# Designing a minibinder for a bacterial immunity protein 63 domain

This site mixes oily and charged chemistry. Isoleucine, leucine and aromatic side chains lie among arginines, lysines and glutamates, so a binder has to cover the nonpolar surface while accommodating the charges beside it.

The target is a bacterial immunity protein 63 domain-containing protein, possibly just one domain of it: MIFNYNDIQEMIFSYASKIGLHNSEVFLNTSASDYGYPYIEIKNNFYHLVVSERGKEVYRYTTKNIDELLYEFFSMKISTMSIKYELEHRVENQDSRRIIFSRRIYLMSAMNPEWGEKMKREVSYILSKNPYNDIS

The starting binder has 88 residues and four helices: MALFLPKNLTFETLLVYVRAIYKNPEKAKRGLKSRMSENGEFSDYPEKRKKKIIELLEELKKEYGKPLSEEELKKLVKEILDEVLKEQ

Computed backbone of the complex, before any changes:
């Protein structure tokens, strides 16, 4: 079963409310913009999350699973939220990723506990390659 | 696996930094530069574009602290990105 755009929008509103985002902050984009805002396409019975930059596609995520689509959508949405949070709560002589990653995990968990656990695994993978470095 | 992709300095992300730079320029610019570096989230963003963004932000140094509206900030970020994208 493939949900339509209205169904997806309502699901997004529901999740977004759990992290304090008003509906006006999470309206779906359904076509490309000049500035690379992500948009959602439903095409050939797949969901697509797409980023285009001045007419050039730079990212496409494709899935039949609505939960995977929504996770990917919010992974992008919470990036700016987490960066903003870190800039407002910055700790000197600490790797900024400590606050950013903690905030990302917190926001995902608040929307969906399983998304929180998935984000923890993604963070762990990143840190296994690039451990925290508090000297900067 | 969605490793916080895409690793672009999108309009929305740059807007967050520019807004913060107008409030606390040295701290926010340092944060942006750190994420552009080898181990940062934006390390894969094109080097010419990173350099141009920093250059344009330095040219705006005299304007920091000015109380810009959200619409003025958006216009500024649009101008920065338009200029950056010319230099492919």
């Amino acid at each position: 079963m493939i949900f339509n755009y209205n169904d997806i929008q309502e699901m997004i509103f529901s999740y977004a409310s759990k992290i304090g985002l008003h509906n006006s902050e999470v309206f779906l984009n359904t076509s490309a913009s000049d500035y690379g805002y992500p948009y959602i396409e439903i095409k050939n019975n797949f969901y697509h999350l797409v980023v285009s930059e001045r007419g050039k596609e730079v990212y496409r995520y494709t899935t039949k699973n609505i939960d995977e689509l929504l996770y990917e959508f919010f992974s992008m949405k919470i990036s700016t939220m987490s960066i903003k949070y870190e800039l407002e709560h910055r700790v000197e002589n600490q790797d900024s990723r400590r606050i950013i990653f903690s905030r990302r995990i917190y926001l995902m968990s608040a929307m969906n506990p399983e998304w929180g656990e998935k984000m923890k695994r993604e963070v762990s993978y990143i840190l296994s390659k690039n451990p925290y470095n508090d000297i900067s | 696996m969605a490793l916080f992709l895409p690793k672009n300095l999108t309009f929305e992300t740059l807007l967050v930094y520019v807004r913060a730079i107008y409030k606390n320029p040295e701290k926010a610019k340092r944060g942006l530069k750190s994420r552009m570096s080898e181990n940062g989230e934006f390390s894969d963003y094109p080097e010419k574009r990173k350099k141009k963004i920093i250059e344009l932000l330095e040219e705006l140094k005299k304007e920091y602290g000015k109380p810009l509206s959200e619409e003025e900030l958006k216009k500024l970020v649009k101008e920065i990105l338009d200029e950056v994208l010319k230099e492919q």

All complexes here are computer models, and every binding outcome is predicted from them rather than measured. Each step makes swaps in the parent sequence, the best design so far, and is compared with it. Swapped residues belong to the binder, and the partners they contact belong to the target.

## 1. Positions 12 and 28

The swaps are glutamate 12 to histidine in helix 1 and alanine 28 to methionine in helix 2. Glu12 rests against target Tyr37, while Ala28 has no lasting partner. The modelled interaction gets much weaker. No reliable arrangement of the complex emerges, so neither swap can be singled out.

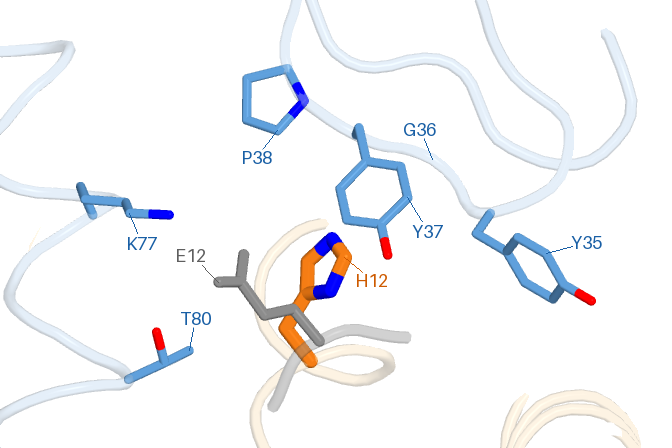
Glutamate 12 to histidine near Tyr37, Lys77 and Thr80, with the old side chain gray, the new one orange and target residues blue. Here and below, any dashes link polar atoms that lie close in one sampled model; a bond that most other predictions lack is treated as absent in the text.

## 2. Positions 2, 3 and 11

This step changes alanine 2 to arginine and leucine 3 to isoleucine in the opening loop, and phenylalanine 11 to tyrosine in helix 1. Ala2 grazes Glu72 and Glu122, Leu3 meets Ile126, and Phe11 lies against Tyr35 and Tyr37. Predicted binding holds about level. Arg2 reaches Tyr61 and forms a salt bridge with Glu72, but Ile3 disengages and Tyr11 only brushes Tyr37. Gains and losses may cancel.

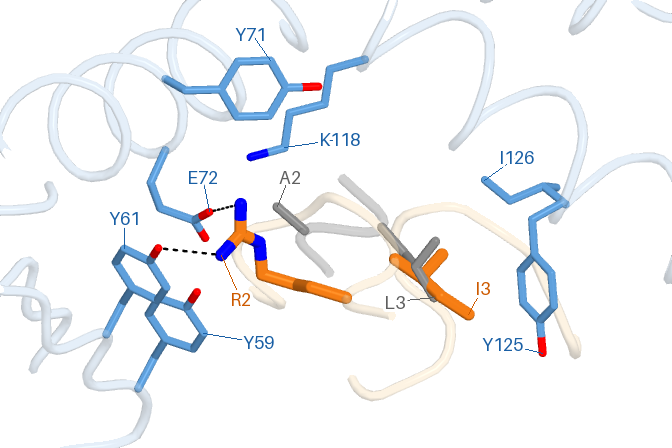
Alanine 2 to arginine and leucine 3 to isoleucine, with target Tyr61, Glu72 and Ile126.

## 3. Positions 3, 12 and 35

Here the swaps are leucine 3 to glutamine, glutamate 12 to valine and arginine 35 to glutamate. Leu3 contacts Ile126 and Glu12 contacts Tyr37. Arg35, in helix 2, pairs with Glu86, hydrogen-bonds to Ser96 and touches Ile100, but sits near the like-charged Arg90. The variant is expected to be a far weaker binder, and its placement is uncertain. Repulsion between binder Glu35 and target Glu86 is one possible cause.

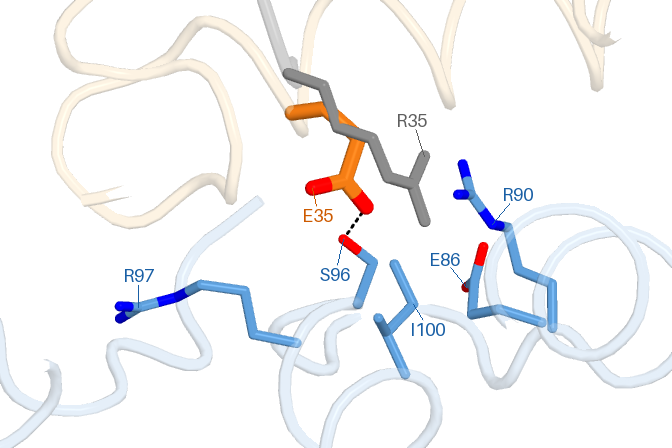
Arginine 35 to glutamate, with target Glu86, Arg90, Ser96 and Ile100.

## 4. Position 42

The swap is phenylalanine 42 to leucine, at a loop residue that skims Ile83. The modelled interaction is essentially unchanged. Leu42 keeps no regular partner, suggesting that the ring's light contact matters little.

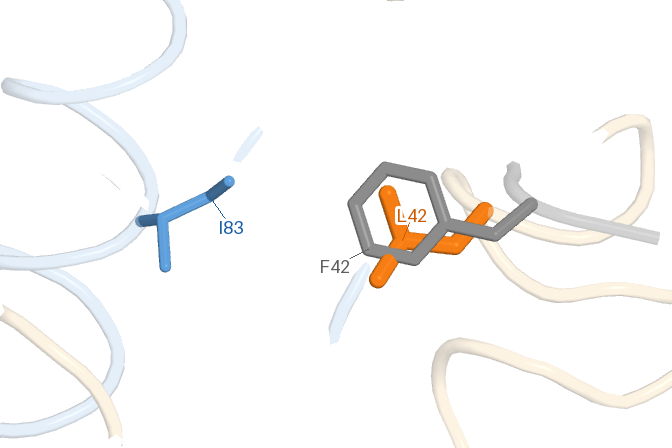
Phenylalanine 42 to leucine, with target Ile83.

## 5. Positions 31, 49 and 86

This step combines glycine 31 to alanine in helix 2, arginine 49 to tyrosine in helix 3 and lysine 86 to asparagine in helix 4. Gly31 grazes Arg90, Arg49 forms a salt bridge with Glu53, and Lys86 brushes Arg54. The modelled interaction gets weaker, with no dependable geometry to inspect. Tyrosine cannot supply the charge that pairs with Glu53, which may contribute.

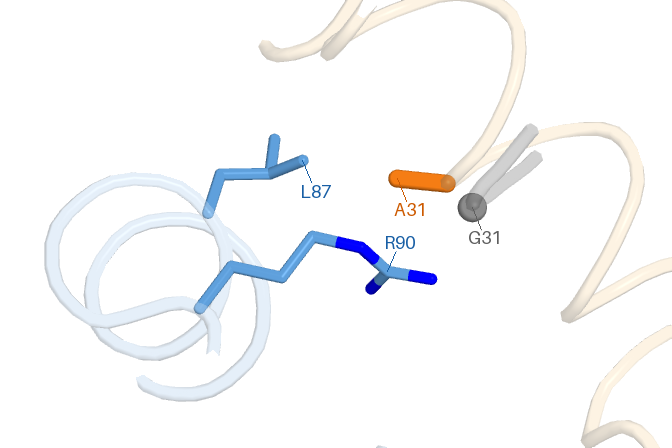
Glycine 31 to alanine, with target Leu87 and Arg90.

## 6. Position 31

Glycine 31 to alanine is now made alone, at the residue that grazes Arg90. This design is expected to be a stronger binder and becomes the parent sequence. Ala31 lightly touches Leu87 and Arg90. Its methyl group may add a little packing and steady the helix, since alanine favors helices more than glycine does. The loss in step 5 therefore probably involves the other swaps.

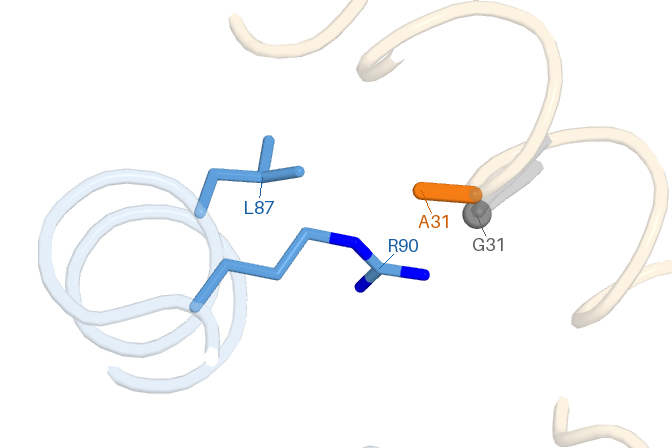
Glycine 31 to alanine as a single swap, beside target Leu87 and Arg90.

## 7. Positions 4 and 85

The swaps are phenylalanine 4 to arginine and leucine 85 to alanine. Phe4, in the opening loop, nestles among Phe101, Arg104, Met119 and Ile126, while Leu85 in helix 4 leans on Arg54. The modelled interaction weakens. Ala85 still reaches Arg54, but Arg4 has no stable contact. A positive charge probably suits this largely oily patch poorly, especially beside Arg104.

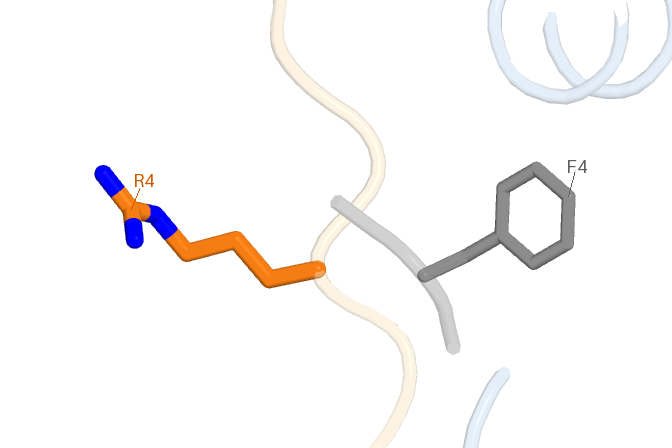
Phenylalanine 4 to arginine, with the old binder laid onto the new pose and no target residue near enough to draw.

## 8. Positions 12, 49 and 81

Next come glutamate 12 to isoleucine, arginine 49 to threonine and leucine 81 to phenylalanine. In this parent sequence Glu12 touches Tyr37 and pairs with Lys77, Arg49 pairs with Glu53, and Leu81 in helix 4 meets Tyr35. A much weaker binder is expected. The model offers no trustworthy pose, though losing those salt bridges together is a plausible explanation.

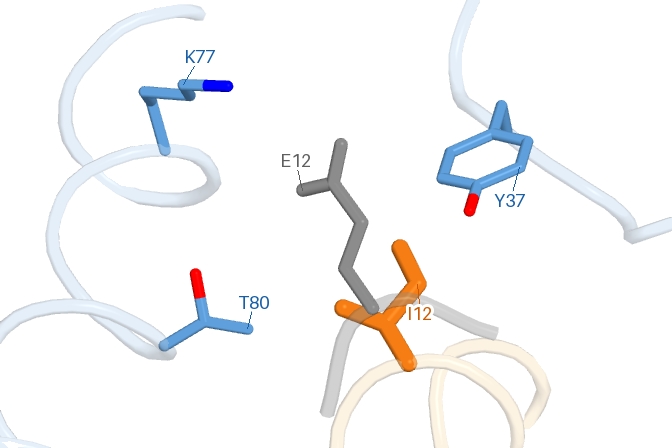
Glutamate 12 to isoleucine, with target Tyr37, Lys77 and Thr80.

## 9. Positions 4 and 42

This step pairs phenylalanine 4 to leucine with phenylalanine 42 to leucine. Phe4 occupies the patch around Phe101 and Met119, and Phe42 skims Ile83. The modelled interaction gets weaker, and neither leucine holds a contact. Because Leu42 is tolerated in step 4, position 4 is the likelier cause. Being hydrophobic seems insufficient there without the ring's size and shape.

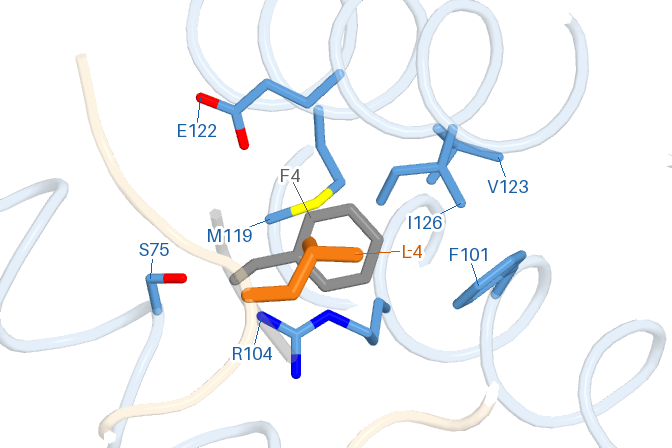
Phenylalanine 4 to leucine, with target Phe101, Arg104, Met119 and Ile126.

## 10. Positions 39 and 82

The swaps are asparagine 39 to glutamine in a loop and aspartate 82 to proline in helix 4. Asn39 contacts Asn130 and makes a backbone hydrogen bond with it, while Asp82 touches and hydrogen-bonds to Tyr35. Expected binding stays about the same. Gln39 moves to Arg97, and Pro82 brushes Arg54. New contacts from binder Asn8, Thr10 and Phe11 to the target's Tyr35–Tyr37 loop may offset the lost bonds.

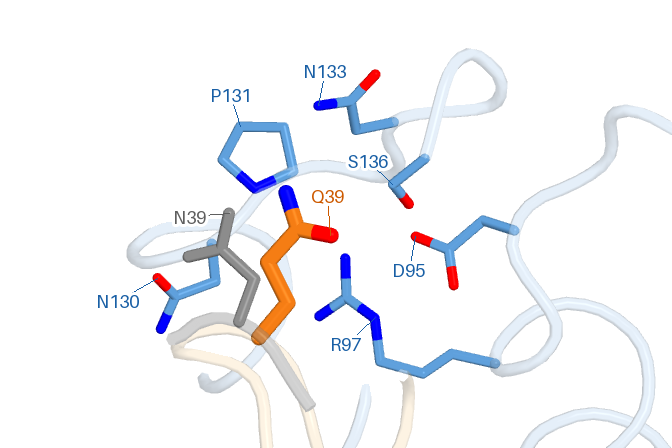
Asparagine 39 to glutamine, with target Arg97 and Asn130.

## 11. Position 5

The swap is leucine 5 to tyrosine, at a loop position with no regular target partner. The modelled interaction shows no real change. Tyr5 finds no partner either, so the larger ring apparently goes unused.

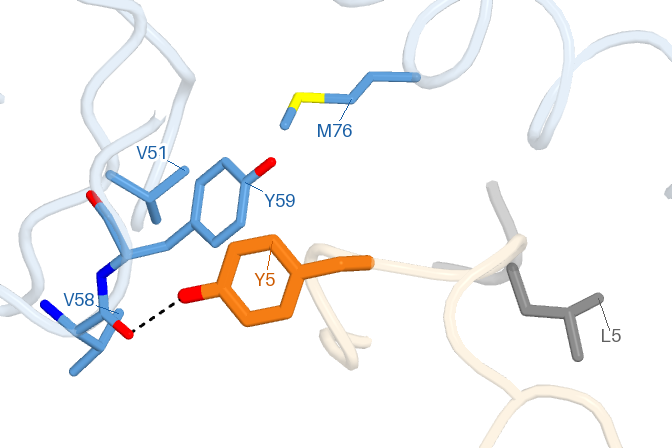
Leucine 5 to tyrosine near target Val58, Tyr59 and Met76, with the old binder laid onto the new pose.

## 12. Position 12

Glutamate 12 to phenylalanine replaces the side chain that touches Tyr37 and pairs with Lys77. The result is expected to be a weaker binder. Phe12 still lies against Tyr37, but the salt bridge is gone, as is a hydrogen bond from binder Thr13 to target Thr80. This single swap suggests that packing alone cannot replace the polar contacts here.

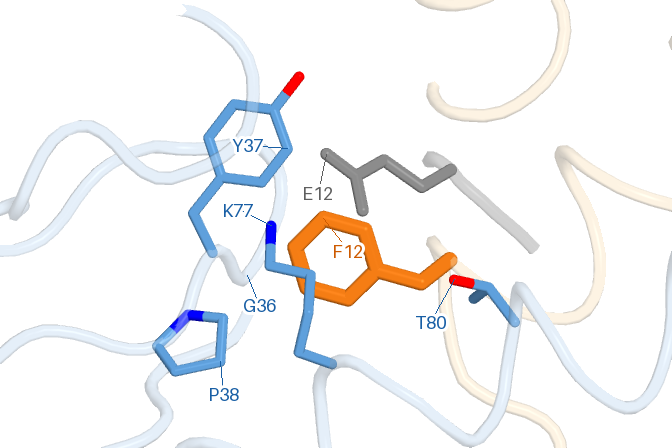
Glutamate 12 to phenylalanine, with target Tyr37, Lys77 and Thr80.

## 13. Position 42

Phenylalanine 42 to arginine alters the loop residue that skims Ile83. The modelled interaction gets far weaker. Arg42 finds no partner, the binder shifts, and its Leu81 leaves target Tyr35. The old contact is too slight to explain this. Since leucine is tolerated, a nonpolar residue may be needed to support the binder's own loop.

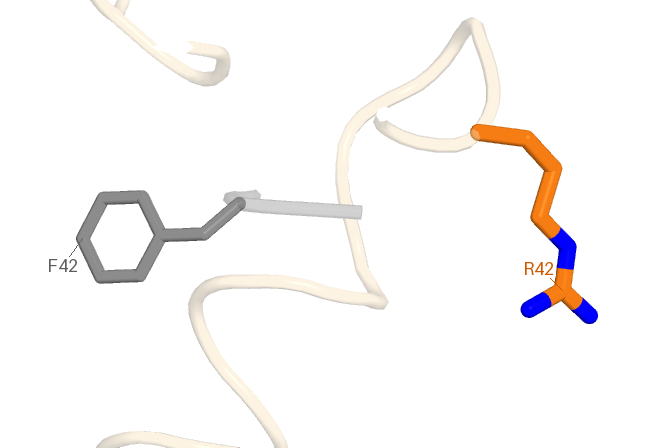
Phenylalanine 42 to arginine, with the old binder laid onto the new pose and no target residue within drawing range.

## 14. Positions 19 and 35

The swaps are arginine 19 to glutamate in helix 1 and arginine 35 to glutamine. Arg19 has no settled partner, whereas Arg35 contacts Ile83 and Ile100 and pairs with Glu86. The modelled interaction gets stronger, and both swaps enter the parent sequence. Glu19 stays out of contact, Gln35 hydrogen-bonds to Ser96, and binder Asn39 gains a backbone hydrogen bond to Arg97. Neutral glutamine may sit more comfortably between target Glu86 and Arg90 than either charge, though Glu19 could also contribute.

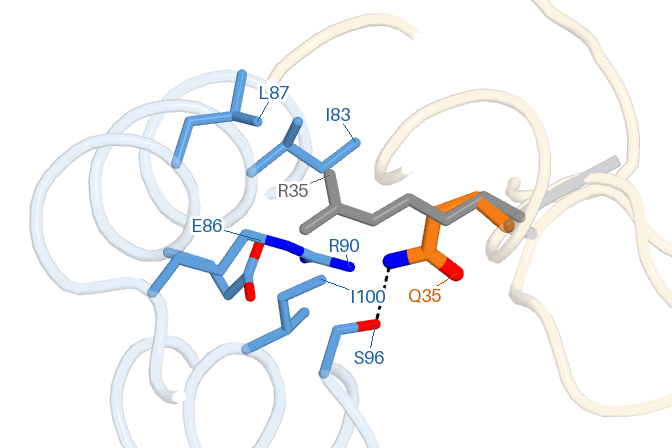
Arginine 35 to glutamine, with target Ile83, Glu86, Arg90, Ser96 and Ile100.

## 15. Positions 31, 78 and 85

This step makes alanine 31 to threonine, lysine 78 to alanine and leucine 85 to alanine. Ala31 rests against Arg90. In helix 4, Lys78 lies along Tyr35, and Leu85 contacts Glu53 and Arg54, with a backbone hydrogen bond to the latter. The design is expected to be a much weaker binder. Thr31 touches Leu87 and hydrogen-bonds to Arg90, but both new alanines lose contact. Loosening helix 4 probably outweighs any gain.

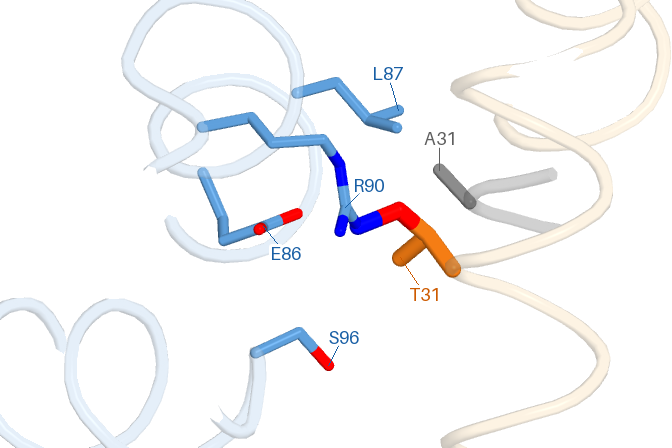
Alanine 31 to threonine, with target Leu87 and Arg90.

## 16. Positions 11 and 17

Helix 1 receives phenylalanine 11 to tyrosine and tyrosine 17 to asparagine. Phe11 meets Tyr37, and Tyr17 covers Ile83 and Leu87. The modelled interaction weakens sharply. Tyr11 only brushes Tyr37, and Asn17 scarcely reaches Leu87. A small polar side chain probably leaves this oily surface uncovered. Tyr11 also appears in the neutral step 2, which points toward position 17 without isolating it.

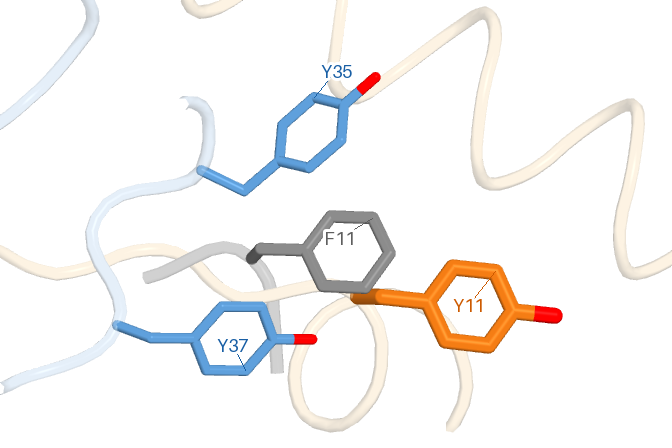
Phenylalanine 11 to tyrosine, with target Tyr35 and Tyr37.

## 17. Positions 12, 41 and 85

The swaps are glutamate 12 to aspartate, glutamate 41 to lysine and leucine 85 to phenylalanine. Glu12 touches Tyr37, the loop residue Glu41 grazes Arg97, Ile100 and Phe101, and Leu85 holds Glu53 and Arg54. A far weaker binder is expected. Asp12 hydrogen-bonds to Tyr37 and touches Thr80, but Lys41 only skims Ser79, and Phe85 loses Arg54. Repulsion of Lys41 by Arg97 and a poor fit at position 85 may both contribute.

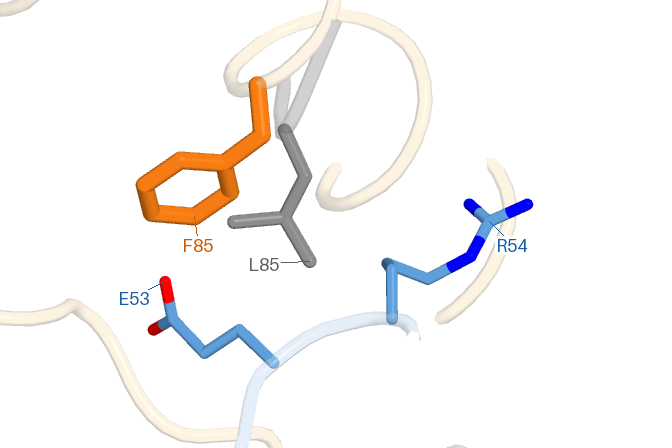
Leucine 85 to phenylalanine, with target Glu53 and Arg54.

## 18. Positions 41, 81 and 82

This step combines glutamate 41 to leucine, leucine 81 to tyrosine and aspartate 82 to glutamate. Glu41 grazes Arg97, Ile100 and Phe101, Leu81 brushes Tyr35, and Asp82 has no regular partner in this parent sequence. The modelled interaction gets stronger, and all three swaps are kept. Leu41 settles among Ile83, Arg97, Ile100 and Phe101, Tyr81 lies against Tyr35, and Glu82 skims Arg54. Binder Lys74 and Lys78 also gain contacts with Tyr35 and Asp34, respectively. Better nonpolar packing is the likely reason, though the credit cannot be divided.

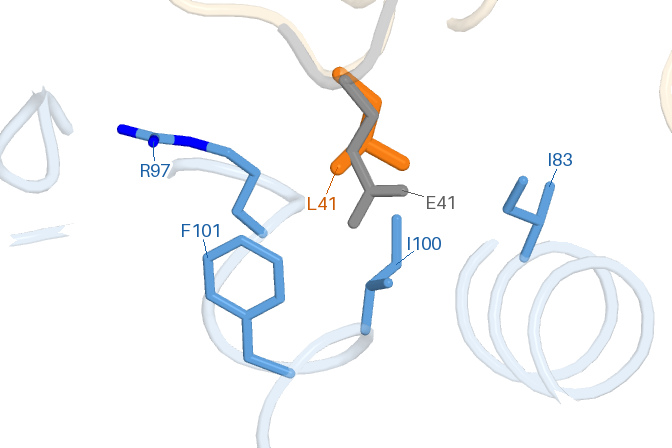
Glutamate 41 to leucine, with target Ile83, Arg97, Ile100 and Phe101.

## What this target wants from a binder

The best design comes from step 18 and carries Glu19, Ala31, Gln35, Leu41, Tyr81 and Glu82. Its interface is modelled with confidence, and it is expected to be a far stronger binder than the start.

Its sequence is: MALFLPKNLTFETLLVYVEAIYKNPEKAKRALKSQMSENGLFSDYPEKRKKKIIELLEELKKEYGKPLSEEELKKLVKEIYEEVLKEQ

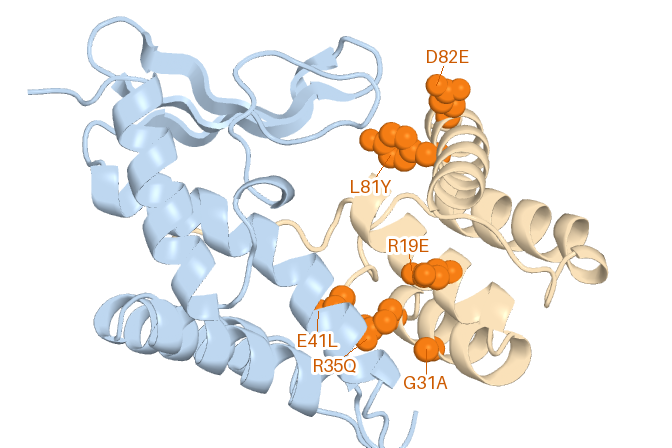
The final complex, with the target pale blue, the binder pale orange and side chains that differ from the start as orange spheres.

The predictions favor well-fitted hydrophobic side chains on the target's helices: binder Phe4 in the patch around Phe101 and Met119, Tyr17 over Ile83 and Leu87, and Leu41 between Ile83 and Phe101. Against the target's Tyr35–Tyr37 loop, they favor the rings of Phe11 and Tyr81, backed by the long side chains of Lys74 and Lys78. Binder Leu85 suits target Glu53 and Arg54.

Among the charges, the models favor binder Glu12 near Tyr37 and Lys77, Arg49 paired with Glu53, a small Ala31 beside Arg90, and a neutral Gln35 bonded to Ser96. The final model also pairs binder Arg30 with target Glu92.

The clearest things to avoid, each predicted from a single swap, are arginine at binder position 42 and phenylalanine at 12. Combined swaps also argue, less firmly, against replacing Phe4 or Arg49, shrinking Tyr17, placing lysine at 41, or cutting back the side chains with which helix 4 holds the target.